# Side-chain recognition between a minibinder and a DUF7659 protein

The target is a DUF7659 family protein from Lachnospiraceae, or possibly one domain of it. Its binding site spans helices, strands and loops, with exposed aromatic side chains among polar and charged ones.

Target sequence: MESYRELRERQQKEFNELPLGFAFSMEQFRGMMEEWGLDPEKDQDKLCRIPCGGFLQKKDRDRYKEVTDRHYAELEAAKKSDTDGTGFLYQMFLYELDNHEYGYTGDLEDTLDCLGLTWEELKASPVMLKALDKASTEIREREGC

Starting minibinder, 63 residues: MKLTRKELLEAAKELLKKNGTKKSLSEFVEKARKKGYSISLQDVMSVLGEKFNKENFSFIEEV

The predicted pose of the binder on its target:
């Protein structure tokens, strides 16, 4: 069974393989369209937008949606498999607390934002609260003492 | 003195907008990983765009 780190790394690799384009100026947009063999003025209806200035050709829409929907489902299934807060959820919080420097700031906000969690959602999940408490305590003990 | 992950992403934001191709974003991620940062392409995209949740990357808006 994949750990949180292993799952994140595999999903990031798969996402990076999608045929995305990026453009934040008209010059970049023309370059992207030329690379795809499309006319920047006549072929815009062959594109989909994705967040953050990203583009995708409509012909690749099903592949993009399959990959991203599957990644969401994989993450949700892995989170649900941890029924006592000592497995995947603990690994997830430990990783992202470290990644967002919780040990220095004492602030959970960046970690929760990264995970798409509100404080209200955490309060409704005793298992997640347990995992978060275990992970945050471990980091504080590593930093303090 | 190393930048924090947040400082690194904020400092790179304007440069990445100027050089924003899939290749240049992927190269930035790779270089950051070699320096010990845990950053994904999606993390970089989050900094470049408006507020969004990582789970919302399955959203597709037609042009």
């Amino acid at each position: 069974m994949e750990s949180y780190r292993e799952l994140r790394e595999r999903q990031q690799k798969e996402f990076n393989e999608l045929p995305l384009g990026f453009a934040f100026s008209m010059e970049q947009f023309r370059g992207m369209m030329e690379e795809w063999g499309l006319d920047p003025e006549k072929d815009q209806d062959k594109l989909c937008r994705i967040p953050c200035g990203g583009f995708l050709q409509k012909k690749d829409r099903d592949r993009y949606k399959e990959v991203t929907d599957r990644h969401y489902a994989e993450l949700e299934a892995a989170k649900k498999s941890d029924t006592d807060g000592t497995g995947f959820l603990y690994q997830m919080f430990l990783y992202e607390l470290d990644n967002h420097e919780y040990g220095y700031t004492g602030d959970l906000e960046d970690t929760l934002d990264c995970l798409g969690l509100t404080w209200e959602e955490l309060k409704a999940s005793p298992v997640m609260l347990k995992a978060l408490d275990k992970a945050s305590t471990e980091i504080r003990e590593r930093e303090g003492c | 003195m190393k930048l924090t992950r947040k400082e690194l992403l904020e400092a790179a934001k304007e440069l990445l907008k100027k050089n924003g191709t899939k290749k240049s974003l992927s190269e930035f991620v790779e270089k950051a990983r070699k320096k010990g940062y845990s950053i994904s392409l999606q993390d970089v995209m989050s900094v470049l765009g408006e507020k969004f949740n990582k789970e919302n990357f399955s959203f597709i808006e037609e042009v």

All structures and effects described here are computed predictions, and none has been measured in the laboratory. Each variant is built from and compared with the incumbent, the best design up to that point.

## S38K and F59H

Binder loop residue S38 hydrogen-bonds to target R8 and Y95 and, through its backbone, to N99. Binder F59 only grazes target I50, P51 and Y64. Together, the swaps are predicted to boost binding greatly, and the variant becomes the incumbent.

K38 lies against target Y95 and N99 and forms a salt bridge with D98, while H59 hydrogen-bonds to target Q44. Lysine plausibly suits this patch because its hydrocarbon stem can cover a ring while its charged tip reaches an acid, although either swap could account for the gain.

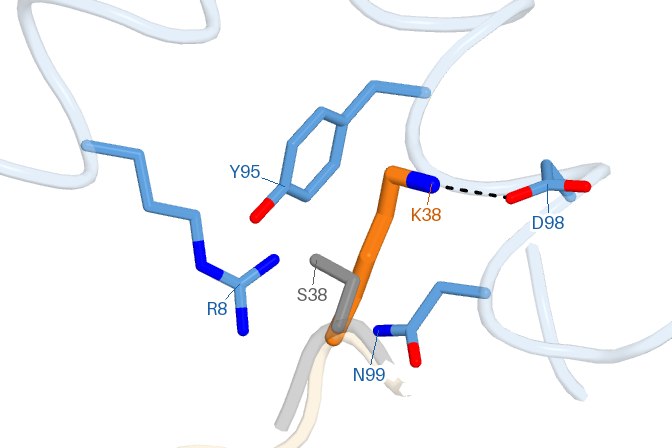
S38K beside target R8, Y95, D98 and N99, with the old side chain gray, the new one orange and target residues blue. The close-ups each come from a single predicted structure, whose polar contacts are dashed; the text follows the consensus of the predictions, so the two can differ.

## K54Y and I60D

Binder K54, in helix 3, has no steady partner. Binder I60 rests on target strand residues L47, C48 and R49, with a backbone hydrogen bond to R49. This pair is predicted to diminish binding and is dropped.

Y54 meets target M26 and F29, and D60 forms a salt bridge with target R49, but the isoleucine's contacts disappear. An exposed ion pair may be poor compensation for nonpolar packing and a backbone bond.

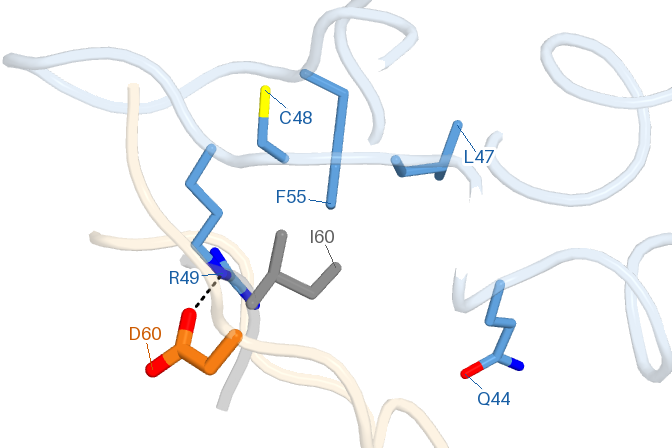
I60D with target Q44, L47, C48, R49 and F55.

## S40T

Binder S40 sits in the loop before helix 3, against target Q12. Threonine is predicted to boost binding and is carried forward.

T40 keeps the same partner, and binder R33 gains a hydrogen bond to target Y95. The branched side chain may steady the loop, though the local contacts offer no clear explanation.

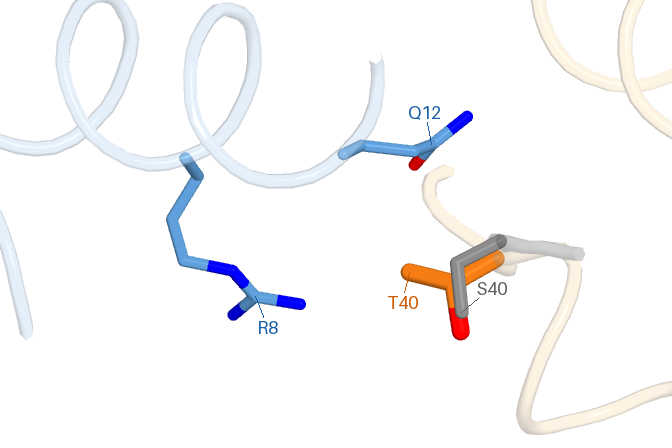
S40T near target R8 and Q12.

## K18H

In binder helix 1, K18 hydrogen-bonds through its backbone to target Q28. Predicted binding is essentially unchanged with histidine, so the incumbent stays.

H18 only brushes Q28, which suggests that neither the lysine nor that bond contributes much.

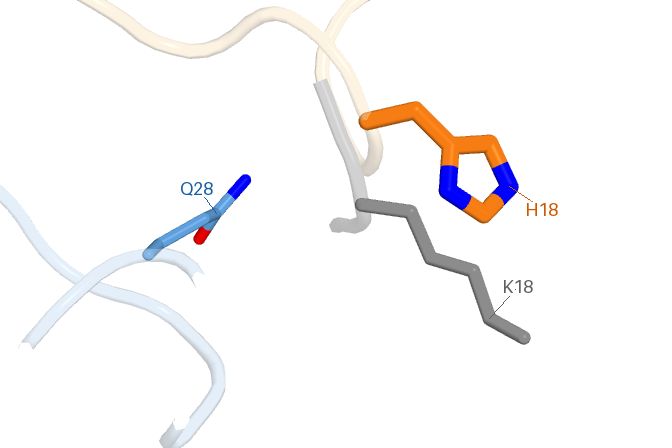
K18H next to target Q28.

## L48G and H59F

Binder L48, in helix 3, leans on target F24, and binder H59 hydrogen-bonds to target Q44. The variant is predicted to diminish binding sharply, and neither swap is kept.

The binder shifts on the target. G48 scarcely reaches F24, and F59 settles against target P51 without the bond to Q44. Glycine removes a nonpolar contact and tends to loosen helices, but its cost cannot be separated from that of losing the histidine.

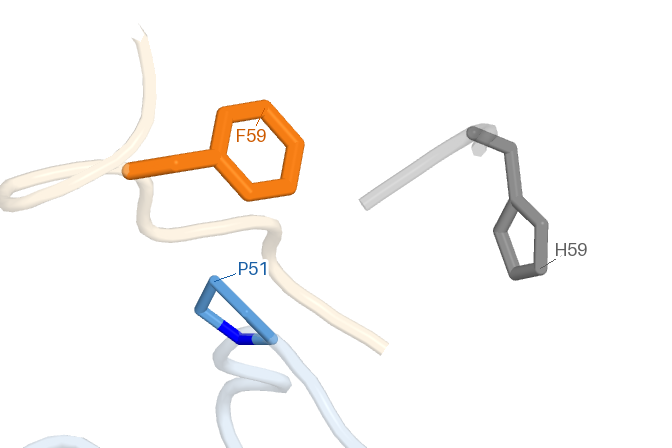
H59F near target P51, with the old binder superimposed on the new pose.

## L25A and F52Y

From binder helix 2, L25 contacts target F22 and F24. From helix 3, F52 lies along the target stretch from A23 to M26. A boost in binding is predicted, making this variant the incumbent.

A25 still touches F22, while Y52 covers F24 and S25 and hydrogen-bonds to the M26 backbone. Binder M45 and L48 gain contacts with target F24 and F22, respectively. The added bond may help, or alanine may leave its neighbors room to settle around the rings.

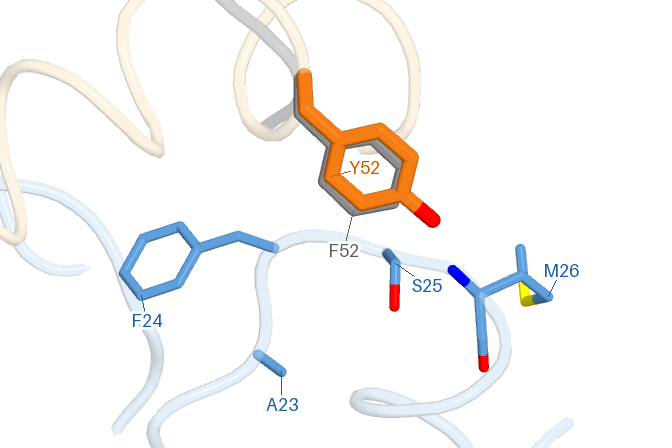
F52Y alongside target A23, F24, S25 and M26.

## L41V

Binder L41, at the start of helix 3, sits against target N16. This swap alone is predicted to diminish binding severely, and leucine is retained.

V41 hardly reaches N16, and binder A25 and N53 lose their respective contacts with target F22 and F24. Valine is shorter and branches next to the backbone, which helices tolerate less well, so both reach and helix geometry may suffer.

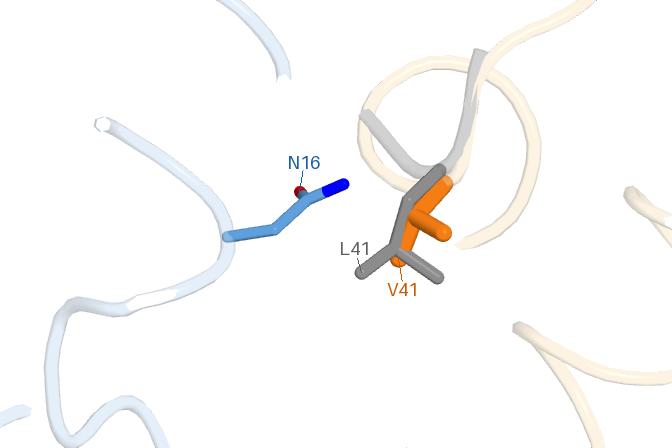
L41V beside target N16.

## R5T and E62V

In binder helix 1, R5 hydrogen-bonds to target N99 and lies across H100 and E101. In the binder's tail, E62 touches target R49 and P51. The swaps are predicted to diminish binding, leaving the incumbent in place.

T5 hydrogen-bonds to E101 and the N99 backbone but lacks arginine's packing, while V62 keeps the same neighbors. The loss may reflect a smaller contact surface at position 5, or the removal of complementary charge at either position.

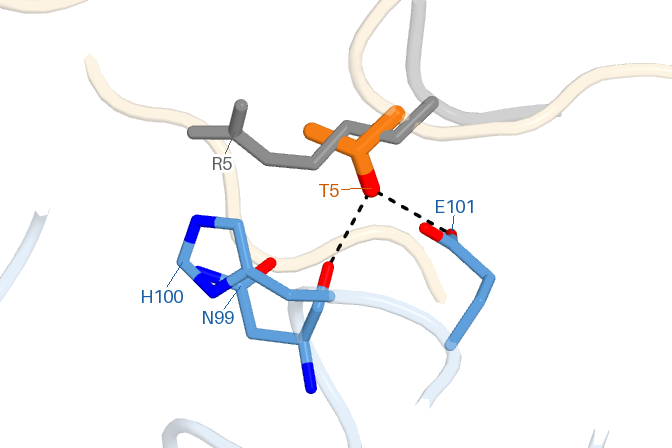
R5T with target N99, H100 and E101.

## K6D, S26L and E61D

Binder K6 makes marginal contact with target D110, and binder S26 has no consistent partner. Binder E61 pairs backbone to backbone with target R49 and forms a salt bridge with target R61. In combination, the swaps are predicted to boost binding, and all three enter the incumbent.

D6 makes no lasting contact, and D61 keeps only the backbone bond. L26 now reaches from helix 2 to target N16, and binder L16 gains contact with target F22 and F24. Leucine's added surface and preference for helices offer a plausible explanation, but this variant does not isolate it.

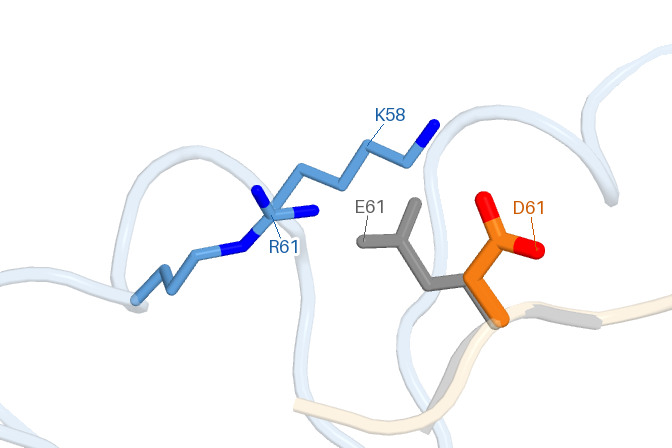
Binder swap E61D near target K58 and R61.

## T4S

Just before binder helix 1, T4 skims target E101 and Y104. Serine leaves predicted binding about where it was and is not adopted.

S4 retains only a glancing contact with E101, so the threonine methyl group appears to matter little at this edge of the interface.

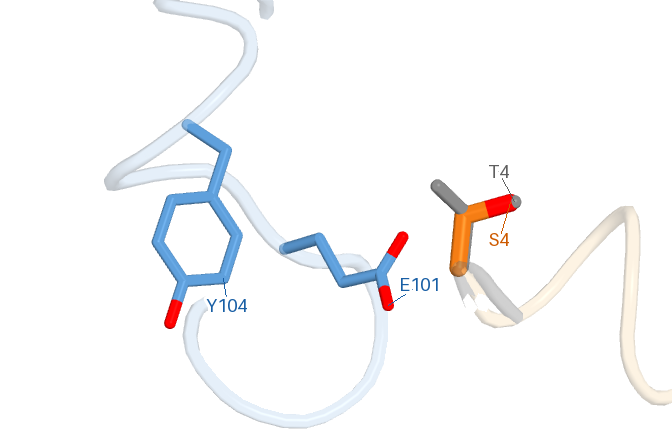
T4S near target E101 and Y104.

## K17Y

Binder K17, in helix 1, uses its backbone to hydrogen-bond to target Q28. No appreciable change in binding is predicted, and the incumbent stands.

Y17 preserves that bond and adds contact with target S25, while binder L16 loses target F22 and F24. These and other rearrangements may cancel out.

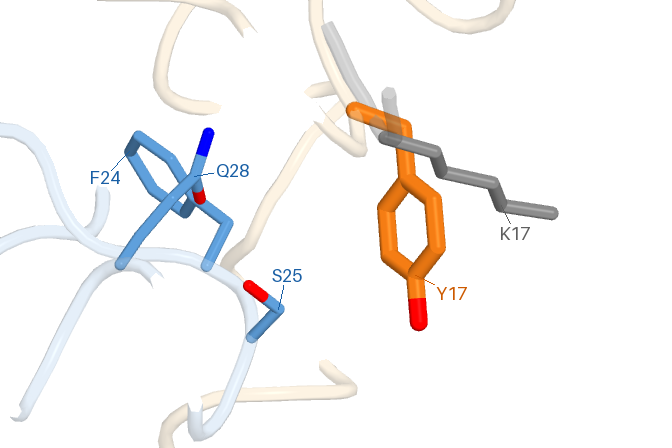
K17Y with target F24, S25 and Q28.

## D61E

Binder D61 shares a backbone hydrogen bond with target R49. Restoring glutamate is predicted to make little difference to binding, so aspartate remains.

E61 makes the same bond, which needs no particular side chain. By inference, the earlier three-swap gain comes from K6D, S26L or both.

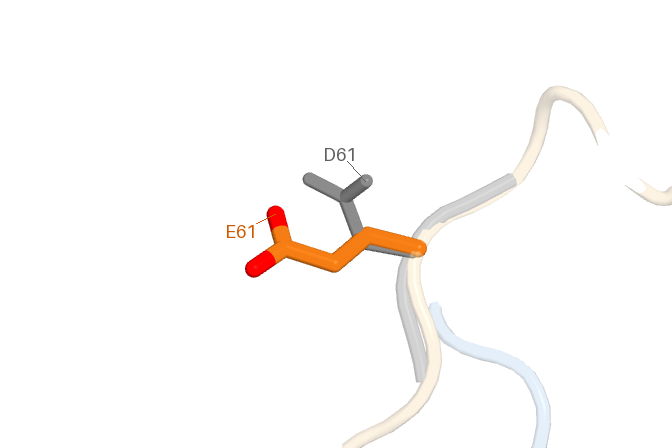
D61E on the binder, with no target residue close enough to be drawn.

## R33P and L48K

Binder R33, in helix 2, forms a salt bridge with target E9, and binder L48 contacts target F24. These swaps are predicted to diminish binding greatly and are discarded.

Neither new residue holds a steady contact, and the binder changes position. Proline probably disturbs the helix as well as removing the ion pair, while lysine puts a charge where a nonpolar side chain met a ring. Either could be responsible.

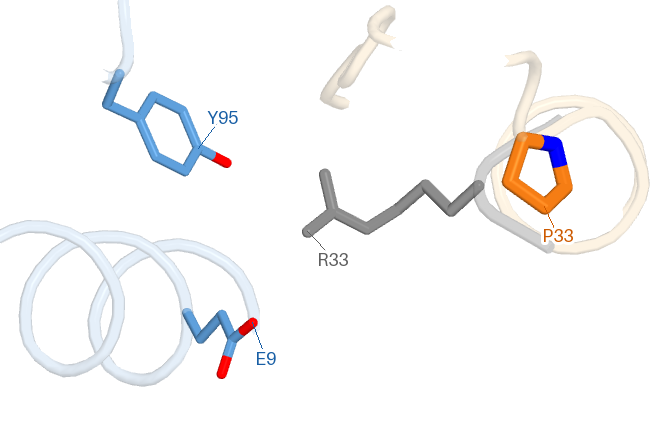
R33P with target E9 and Y95.

## L48V and Y52M

Binder L48 and Y52 both touch target F24, and the tyrosine also meets target S25 and bonds to the M26 backbone. Predicted binding holds roughly level, and the incumbent is kept.

V48 still reaches F24, and M52 extends along F24, S25 and M26. Preserved nonpolar coverage seems sufficient in this pairing, even without tyrosine's hydrogen bond.

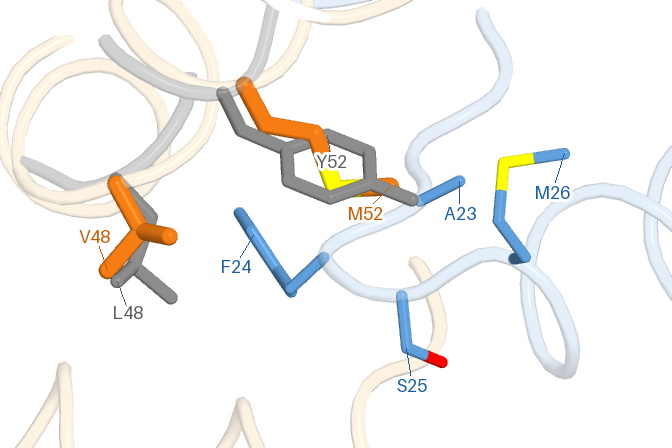
Y52M and L48V beside target A23, F24, S25 and M26.

## N53H and D61L

In binder helix 3, N53 lies against target G53 and F55 and hydrogen-bonds to the G53 backbone. Binder D61 pairs with the backbone of target R49. The variant is predicted neither to boost nor to diminish binding noticeably, and it is set aside.

H53 stays on the same patch, bonding instead to the backbones of target A23 and G54, and L61 keeps the bond to R49. Histidine apparently fills asparagine's polar role, and the charge at position 61 looks dispensable.

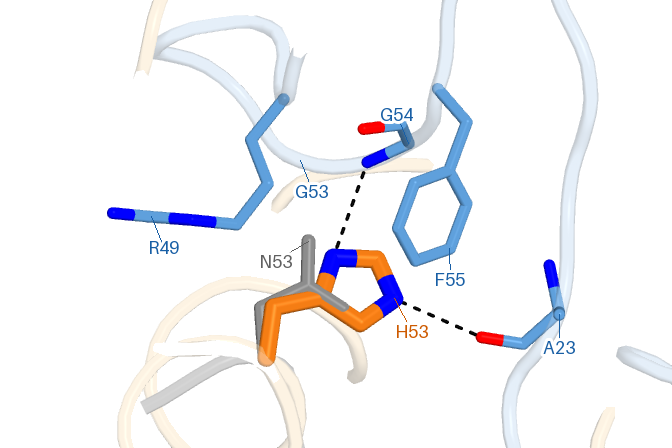
N53H among target A23, R49, G53, G54 and F55.

## G20F, K38M and Y52L

Binder loop residue G20 lightly touches target F22, F24 and Q28. Binder K38 lies on target Y95 and N99 and pairs with D98, while binder Y52 engages target F24, S25 and the M26 backbone. The combination is predicted to diminish binding and is not carried forward.

F20 settles against F22 and F24, but binder L16 loses both. M38 keeps its neighbors without the salt bridge, and L52 touches only F24. Lost charge pairing, reduced coverage and competition for the rings could each contribute.

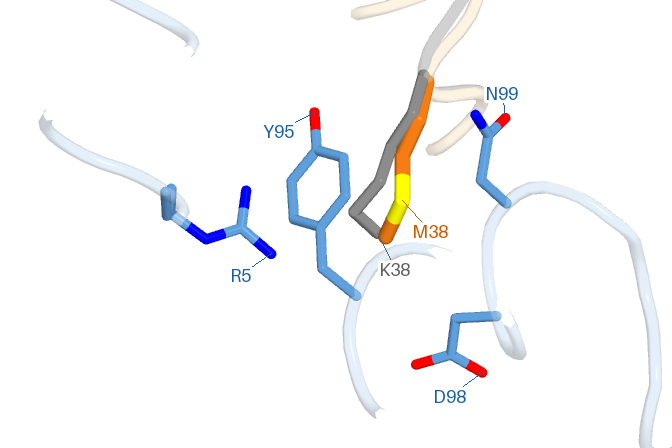
K38M with the target's R5, Y95, D98 and N99.

## What the target asks of a binder

The best design overall is the K6D, S26L and E61D variant, which inherits S38K, F59H, S40T, L25A and F52Y. Together these swaps are predicted to boost binding greatly over the start, and the interface is modelled with confidence.

Final sequence: MKLTRDELLEAAKELLKKNGTKKSALEFVEKARKKGYKITLQDVMSVLGEKYNKENFSHIDEV

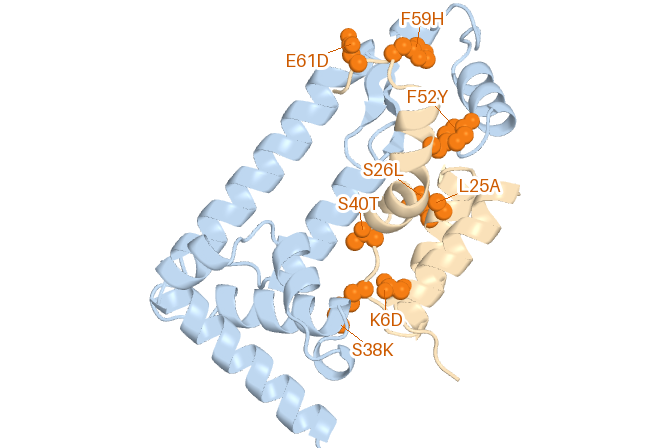
The final complex, with the target pale blue, the binder pale orange and side chains that differ from the start as orange spheres.

The predictions favor nonpolar coverage of target F15, F22 and F24, supplied by binder L16, A25, L41, M45 and L48, with L26 against target N16. Single swaps support leucine over valine at binder position 41 and threonine over serine at 40. Combined swaps suggest leucine or valine at 48, and at 52 a side chain that spans target F24 to M26, such as tyrosine or methionine.

Around this center, the favored design pairs binder K38 with target D98, R33 with target E9, R5 with target N99 to E101, and H59 with target Q44. Binder position 53 offers a hydrogen-bonding side chain to the target backbone. The tail follows the target strand at L47 to R49, using nonpolar I60 and backbone bonds, while binder positions 4, 17, 18 and 61 tolerate the alternatives tried.

The predictions argue against shortening binder L41. Less directly, since these swaps come in combinations, they disfavor glycine or lysine at 48, proline in helix 2, aspartate at 60, and removal of the long basic side chains at 5 and 38.